# A nanobody against ribosomal protein bS20, residue by residue

The target was bS20, a protein of the small ribosomal subunit, from Bacteria candidate phyla.

Target sequence: MPLLKSAKKALRQSVRRRTRNLTRKKAVRDVRIEIRKLVSQGKKKEAEALLPKAYKAFDKAAKRGVIKQNTAARLKSRLTKSLRTTK

Starting nanobody (VHH): QVQLQESGGGLVQPGGSLRLSCAASGTPLSDYDLGWYRQAPGKERELVASIYLLGGTEYAESVEGRFTISRDNVKNTLYLQMNSLKPEDTAMYYCRDDFNDSWGQGTQVTVSS

Computed backbone of the complex, before any changes:
């Protein structure tokens, strides 16, 4: 069945794409959570050192369409502002 | 998938208080920037209060000092405590998860004598 063969290939490609997108979205969340943990431990300077990593993760996810560009911009702005006002 | 459900709205007299709740399922609310928004008839939806990943809060000038946003990570619930309510606070209130661009269905707050 020609349809069956092409449907199997399309399914494999869809699974790979979904897996990569979940990994990119997880990377965005993970770096934000890491920063939160450092701040809760009083390690503001270490949290600030992770900002370049966070920005890279946000921008990569936005470039790939995993999050919207406006979402990436808000995440950067809010994270940076929040760190500046953390005691 | 994050699913958000608001509750706690109702009819209240000026000067009264209400507490809105937004229950979430699917993922911890503590991982996100969150907000309460409201929309009065004939007006655009406006931000009322935000709570950020690191715990910082911001309020619209019109509600500062009267409203308090908070989050209970155990119950996975976002709250808006509304005190000293005014007729101008009458609106449909929505919670939002800014990361997933997810909105709840809304809960109506009506402040009328």

The site was helical and strongly basic. One stretch of the target presented Lys25, Arg29, Arg32 and Arg36, and another Arg78 and Lys81, with hydrophobic residues such as Val28, Val39, Leu75 and Leu83 among them. The nanobody met it with all three binding loops, CDR1, CDR2 and CDR3. Numbering runs sequentially along each chain and follows no antibody scheme.

All structures were computer models, and effects on binding were predicted from them rather than measured. Each variant carried replacements in the nanobody and was compared with the template, the best design up to that point.

## CDR2 between the target helices

Tyr52Asn raised predicted affinity. The tyrosine had rested against target Arg78, whereas asparagine hydrogen-bonded to that residue's backbone and to target Ser82. Nanobody Ser50 and Glu58 also engaged Arg78, and Asp33 reached target Leu75, though Ser30 lost a hydrogen bond to target Arg36. The smaller polar side chain probably let the loop fit more closely. This variant became the template.

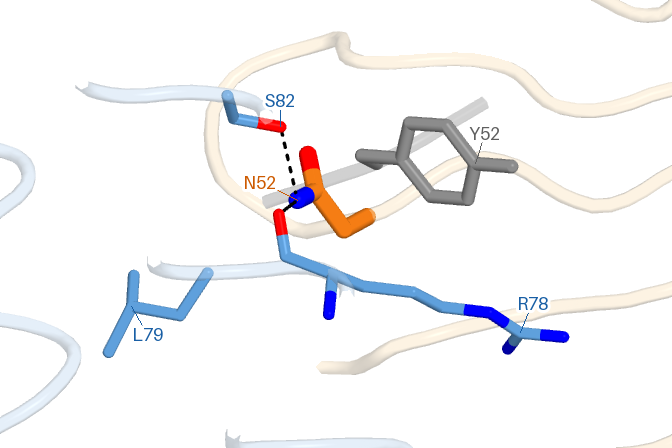
Tyr52Asn, with the old side chain in gray, the new one in orange, and target Arg78, Leu79 and Ser82 in blue. Only one of the repeated predictions is pictured each time, with dashes for its possible hydrogen bonds; a bond that most other predictions lack is treated as absent in the text.

Leu53Ala/Asp101Glu ranked worse. Leu53 had lain against target Arg32 and Arg36, but alanine only grazed Arg36. In CDR3, position 101 exchanged a salt bridge to target Lys68 for a hydrogen bond to target Thr71. Either the reduced packing or the lost charge pair could have been responsible.

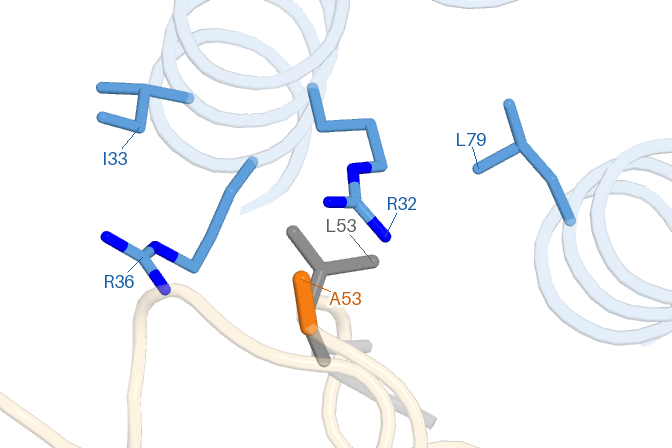
Leu53Ala beside target Arg32, Ile33, Arg36 and Leu79.

Leu54Phe/Gly56Arg was far less likely to bind, by the model, and yielded no reliable complex. Leu54 had nestled among target Arg36, Leu79, Ser82 and Leu83, while Gly56 just brushed Ser82. A ring may have crowded the first position, or arginine may have been repelled by the basic surface near the second.

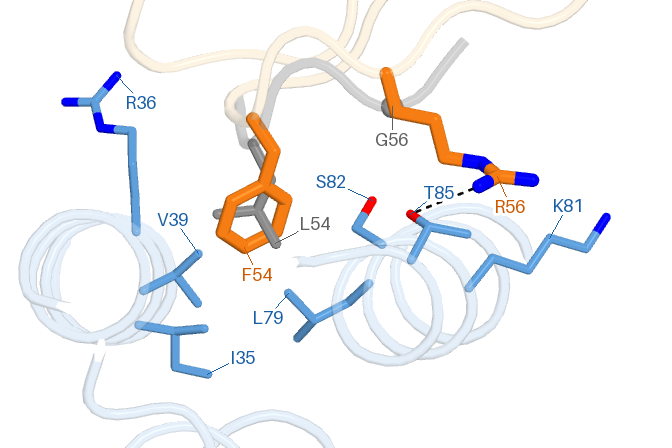
Leu54Phe/Gly56Arg with target Arg36, Leu79, Lys81 and Ser82.

With Leu54Thr, predicted affinity fell steeply. The nanobody again could not be placed with confidence, this time after a single replacement. Threonine is shorter and more polar than leucine, and presumably could not reproduce its fit against target Leu79 and Leu83.

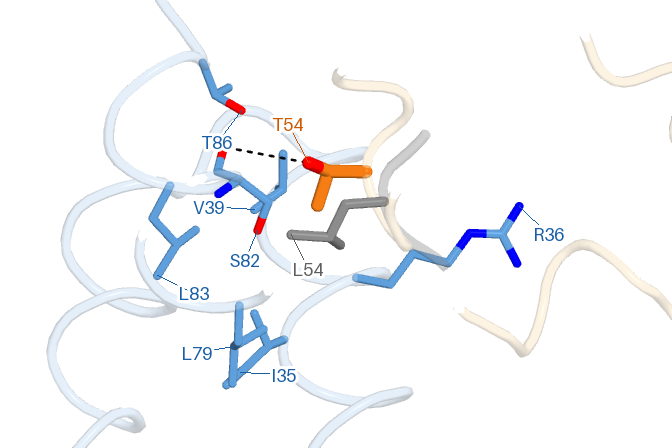
Leu54Thr among target Arg36, Val39, Leu79 and Leu83.

## The three loops on the basic surface

Ser30Asp/Arg96Met was predicted to diminish binding. In CDR1, Asp30 kept the backbone hydrogen bond to target Arg36 and added a salt bridge. In CDR3, methionine removed a positive charge that had sat close to target Arg74. Both changes looked electrostatically helpful, so the contacts did not explain the result.

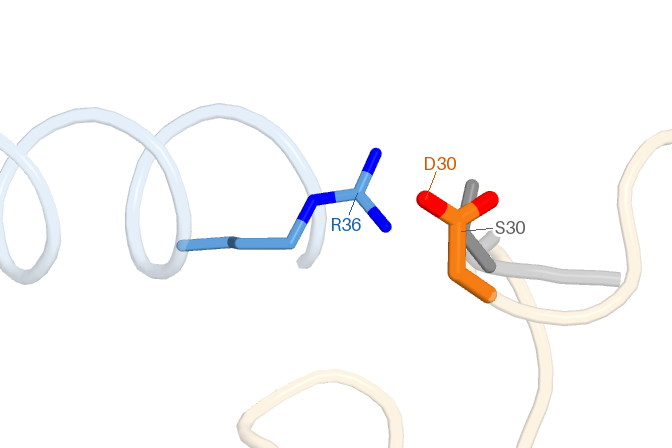
Ser30Asp next to target Arg36.

Ser50Arg/Phe99Leu ranked far worse, and its binding geometry was uncertain. Ser50 in CDR2 had hydrogen-bonded to target Arg78, and Phe99 in CDR3 had covered target Lys25, Val28 and Leu75. Placing one arginine beside another was a plausible cause, although this pair could not separate that effect from the loss of the ring.

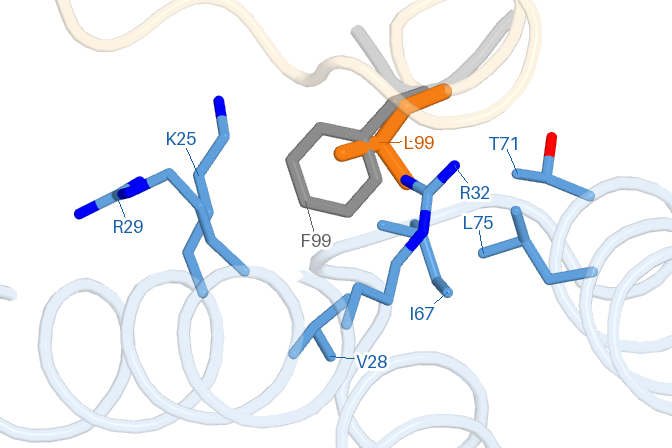
Phe99Leu facing target Lys25, Val28 and Leu75.

Asp31Ser lowered predicted affinity. In the template, this CDR1 aspartate formed salt bridges with target Arg29 and Arg36, whereas serine made no lasting contact. A short, neutral side chain apparently offered nothing in exchange for those bridges.

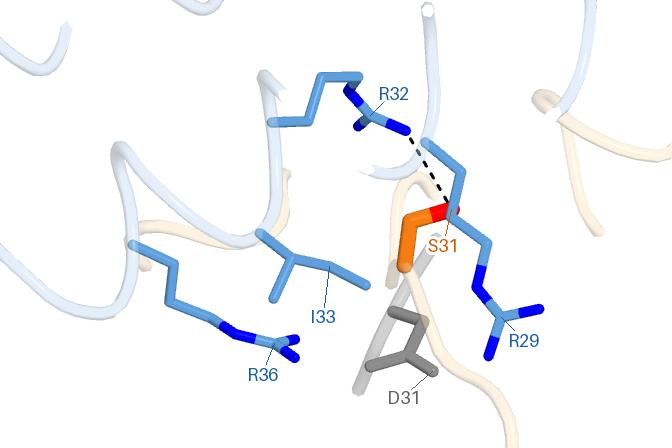
Asp31Ser near target Arg29, Arg32, Ile33 and Arg36.

Gly55Ser/Asp101Gly left the ranking about the same, and the template was retained. Position 55 in CDR2 had no stable partner before or after. Glycine at 101 gave up the salt bridge to target Lys68, while nanobody Leu54 gained contact with target Val39. That bridge therefore seemed dispensable.

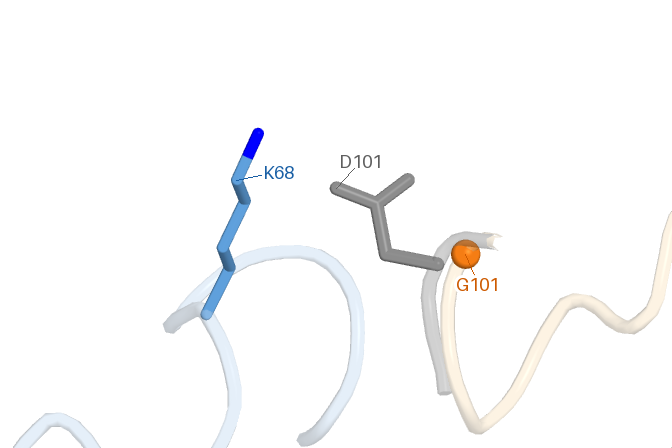
Asp101Gly and target Lys68.

Gly56Leu/Phe99Leu/Asn100Asp was predicted to boost binding. Where glycine had hardly reached the target, Leu56 lay across Arg78, Lys81 and Ser82. Arginine and lysine have long hydrocarbon stems, so even a charged surface can accept a hydrophobic partner. Leu99 kept the ring's contact with target Val28, lost Leu75, and gained Arg29 and a backbone hydrogen bond to Lys25. Asp100 gave up the asparagine's hydrogen bond to target Lys25 and found no other partner.

Nearby, target Arg29 switched its salt bridge from nanobody Asp31 to Asp97. The added packing at 56 may have helped, but no replacement was isolated. Leu99 was evidently tolerable here, which cast more suspicion on the earlier Ser50Arg. All three replacements entered the template.

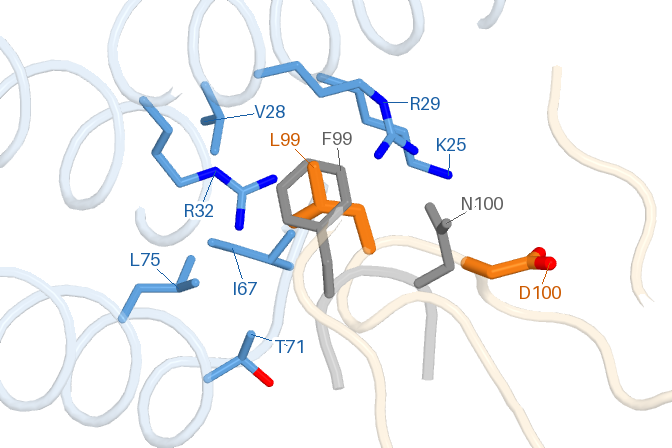
Phe99Leu/Asn100Asp with target Lys25, Val28, Arg29 and Leu75.

## Around target Arg32 and Arg36

Asp33Lys/Asp98Asn made the nanobody much less likely to bind, by the model. Both aspartates, in CDR1 and CDR3 respectively, had paired with target Arg32 in the template. The variant adopted a different pose, in which Lys33 had no regular contact and Asn98 merely skimmed target Thr23. Reversing one charge and removing the other probably undid an anchor.

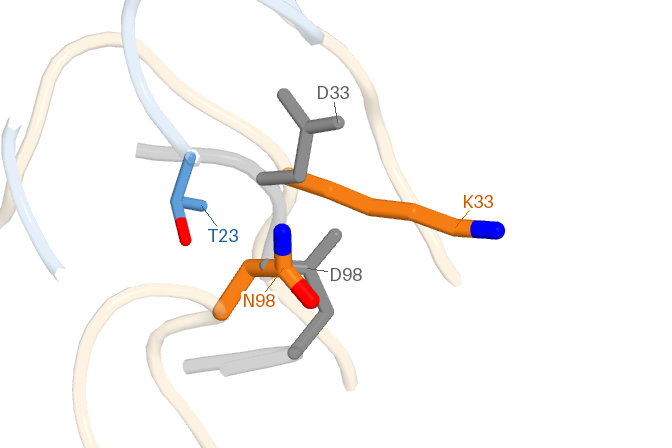
Asp33Lys/Asp98Asn with target Thr23, the old nanobody superimposed on the new pose.

Predicted affinity fell sharply with Leu53Glu/Leu54Tyr. Glu53 lost the leucine's contact with target Ile33 and formed a salt bridge to Arg32, while nanobody Asp33 left that arginine for target Arg74 and Arg78. Tyr54 hydrogen-bonded to the backbone of target Arg36 and touched Leu79 in place of Leu83. Nanobody Asn52 also lost its bond to the target backbone. The new polar contacts may have come at the expense of a better arrangement.

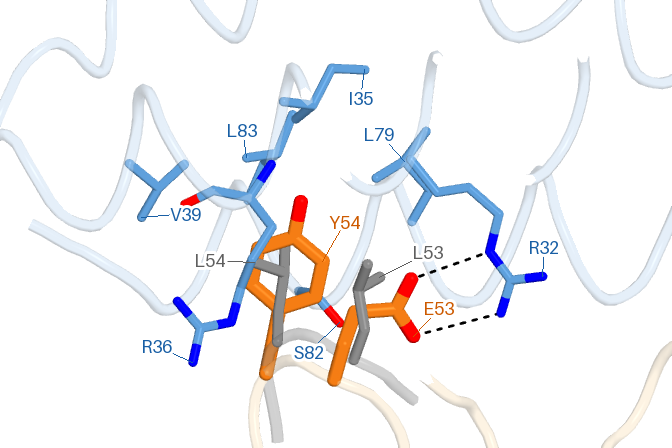
Leu53Glu/Leu54Tyr against target Arg32, Arg36, Val39 and Leu79.

## The CDR2 and CDR3 sides of the interface

Leu56Ile/Glu58Asp/Asp101Gly ranked much worse and gave no dependable structure of the complex. Leu56 had covered target Arg78, Lys81 and Ser82, Glu58 had formed a salt bridge with Arg78, and Asp101 had scarcely met target Lys25. Since Asp101Gly had been tolerated earlier, the altered branching at 56 or the shorter reach at 58 seemed the likelier cause.

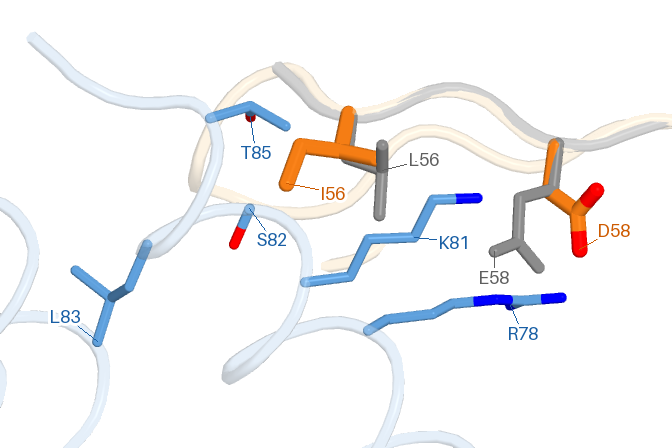
Leu56Ile/Glu58Asp overlaid on the template's pose, with target Arg78, Lys81 and Ser82.

Asn52Ile/Leu99Met was predicted to diminish binding greatly, and the model settled on no trustworthy pose. An isoleucine side chain could not make the hydrogen bonds that Asn52 had formed with target Arg78 and Ser82. Methionine may also have fitted target Val28 and Arg29 less well than leucine, so the blame could not be assigned.

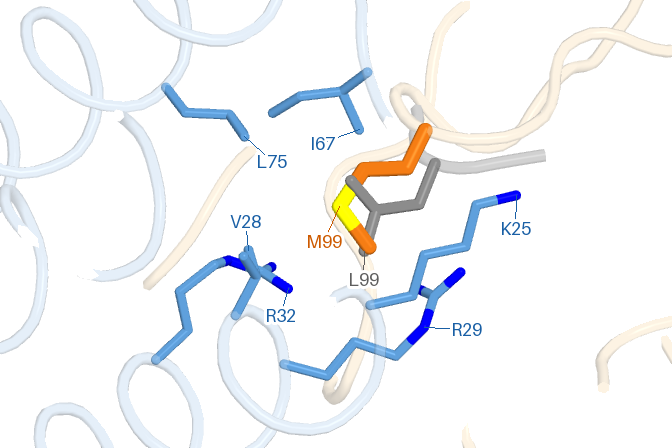
Leu99Met beside target Lys25, Val28 and Arg29.

Asp97Tyr brought a large fall in predicted affinity. It removed the CDR3 salt bridge to target Arg29 and introduced a bulky ring. With the variant's placement in doubt, lost charge and crowding both remained possible explanations.

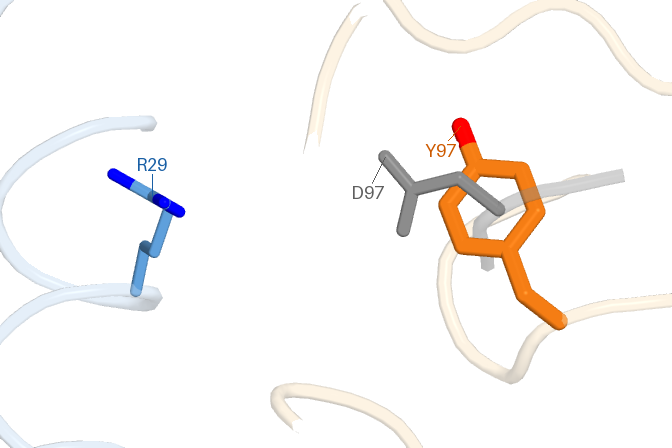
Asp97Tyr next to target Arg29.

By the model, Leu54Arg was far less likely to bind. Leucine had fitted against target Arg36, Val39, Ser82 and Leu83, and no convincing complex emerged with arginine. A partly hydrophobic patch bordered by a positive charge was probably a poor home for another one.

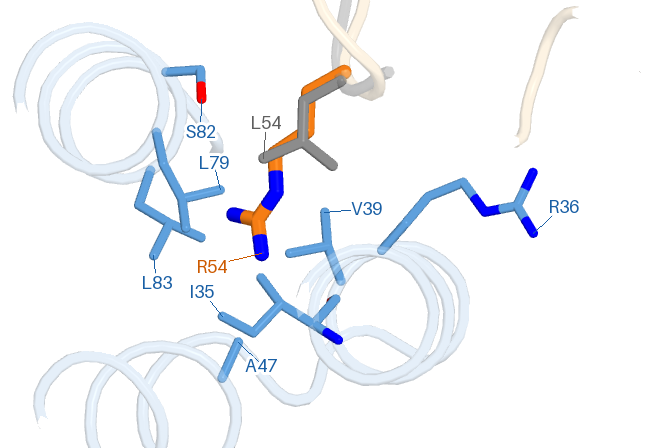
Leu54Arg overlaid on the template's pose, with target Arg36, Val39, Ser82 and Leu83.

Ser30His/Leu54Gln/Glu58Trp ranked far worse and could not be positioned reliably. Ser30 had made only glancing contact with target Arg36. The other replacements put a polar amide where leucine had met target Val39 and Leu83, and removed the acid paired with target Arg78. Either might have been enough.

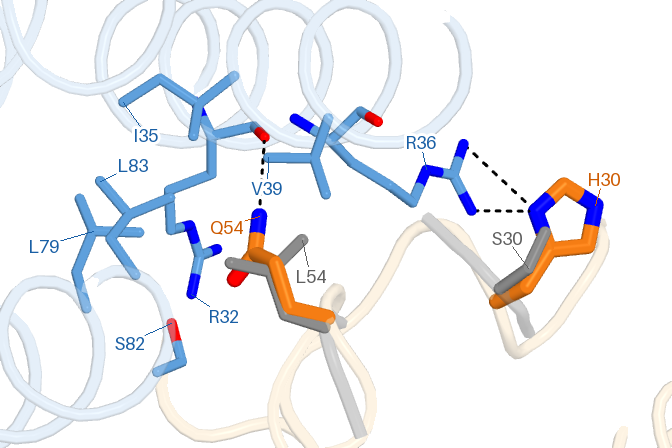
Ser30His/Leu54Gln with target Arg36, Val39 and Leu83.

## Along the target helix from Lys25 to Arg36

Leu53Ile left predicted affinity essentially unchanged and was not carried forward. Isoleucine met the same target residues as leucine, Arg32, Ile33 and Arg36, suggesting that this position accepted more than one hydrophobic shape.

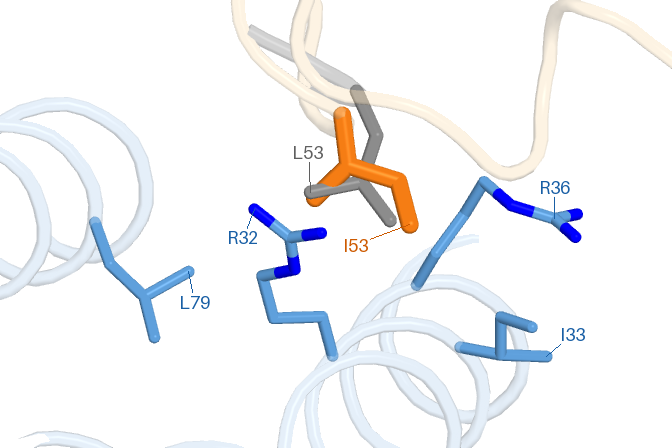
Leu53Ile against target Arg32, Ile33 and Arg36.

Leu99Arg was predicted to diminish binding severely, leaving the pose unresolved. Leucine had sat against target Val28 and Arg29, with a backbone hydrogen bond to Lys25. In that spot, arginine would probably have brought positive charge onto a nonpolar patch ringed by basic residues.

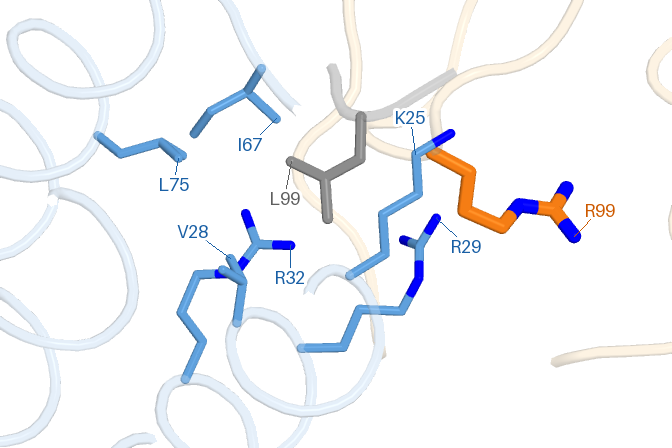
Leu99Arg overlaid on the template's pose, with target Lys25, Val28, Arg29 and Arg32.

With Asp31Gln/Leu53Phe, predicted affinity rose. Gln31 gave up the salt bridge to target Arg36 but stayed against Ile33, hydrogen-bonded to Arg29 and made a backbone hydrogen bond to Arg32. Unlike serine earlier, it replaced the lost charge with other contacts. Phe53 remained on target Arg32 and Arg36, left Ile33, and reached Ile35 and Leu79, spanning both helices.

Either replacement could have driven the gain. Nanobody Asp97 lost its salt bridge to target Arg29 here, hinting that Asp97Tyr had suffered from more than that loss alone. Both replacements were kept.

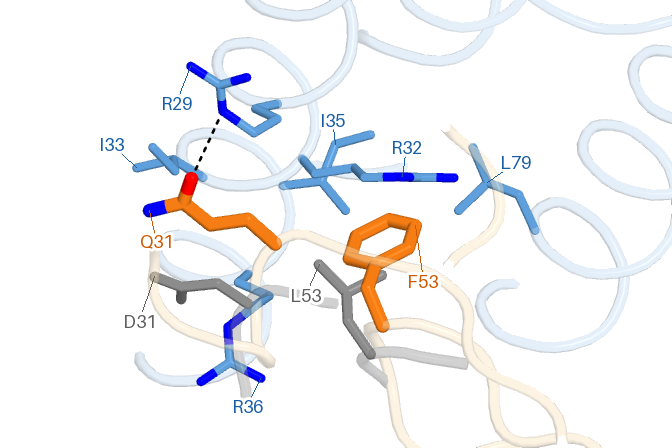
Asp31Gln/Leu53Phe with target Arg29, Arg32, Ile35, Arg36 and Leu79.

## The whole interface

The best design combined Asp31Gln/Tyr52Asn/Leu53Phe/Gly56Leu/Phe99Leu/Asn100Asp. It ranked far better than the starting nanobody, and its interface was predicted with confidence.

Final sequence: QVQLQESGGGLVQPGGSLRLSCAASGTPLSQYDLGWYRQAPGKERELVASINFLGLTEYAESVEGRFTISRDNVKNTLYLQMNSLKPEDTAMYYCRDDLDDSWGQGTQVTVSS

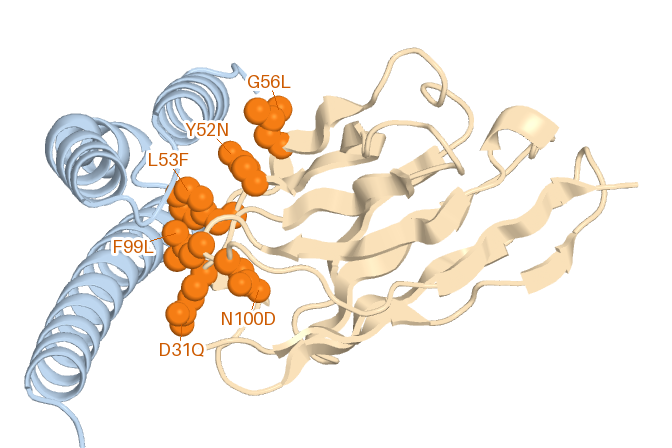
The final complex, with the target in pale blue, the nanobody in pale orange, and side chains that differ from the start as orange spheres.

Despite the target's charge, the predictions favored a largely hydrophobic CDR2. The clearest preference was leucine at nanobody position 54, against target Ile35, Arg36, Ser82 and Leu83: every variant that replaced it ranked far worse. Beside it, the model favored asparagine at 52, bonded to target Ser82. A sizeable hydrophobic residue at 53, leucines at 56 and 99, and a polar residue at 31 able to reach the target's arginines were also favored, though much of that evidence came from combined replacements.

Around these positions, the predictions supported keeping nanobody Asp33 and Asp98 opposite target Arg32, and Glu58 opposite target Arg78. They argued against positive charge facing the site, especially at 54 and 99, against a bulky ring at 97, and against trimming side chains at 31 or, less certainly, 53. Added salt bridges did not guarantee a better ranking, and the favored designs combined well-placed acids with close packing on the target's hydrophobic residues and arginine stems.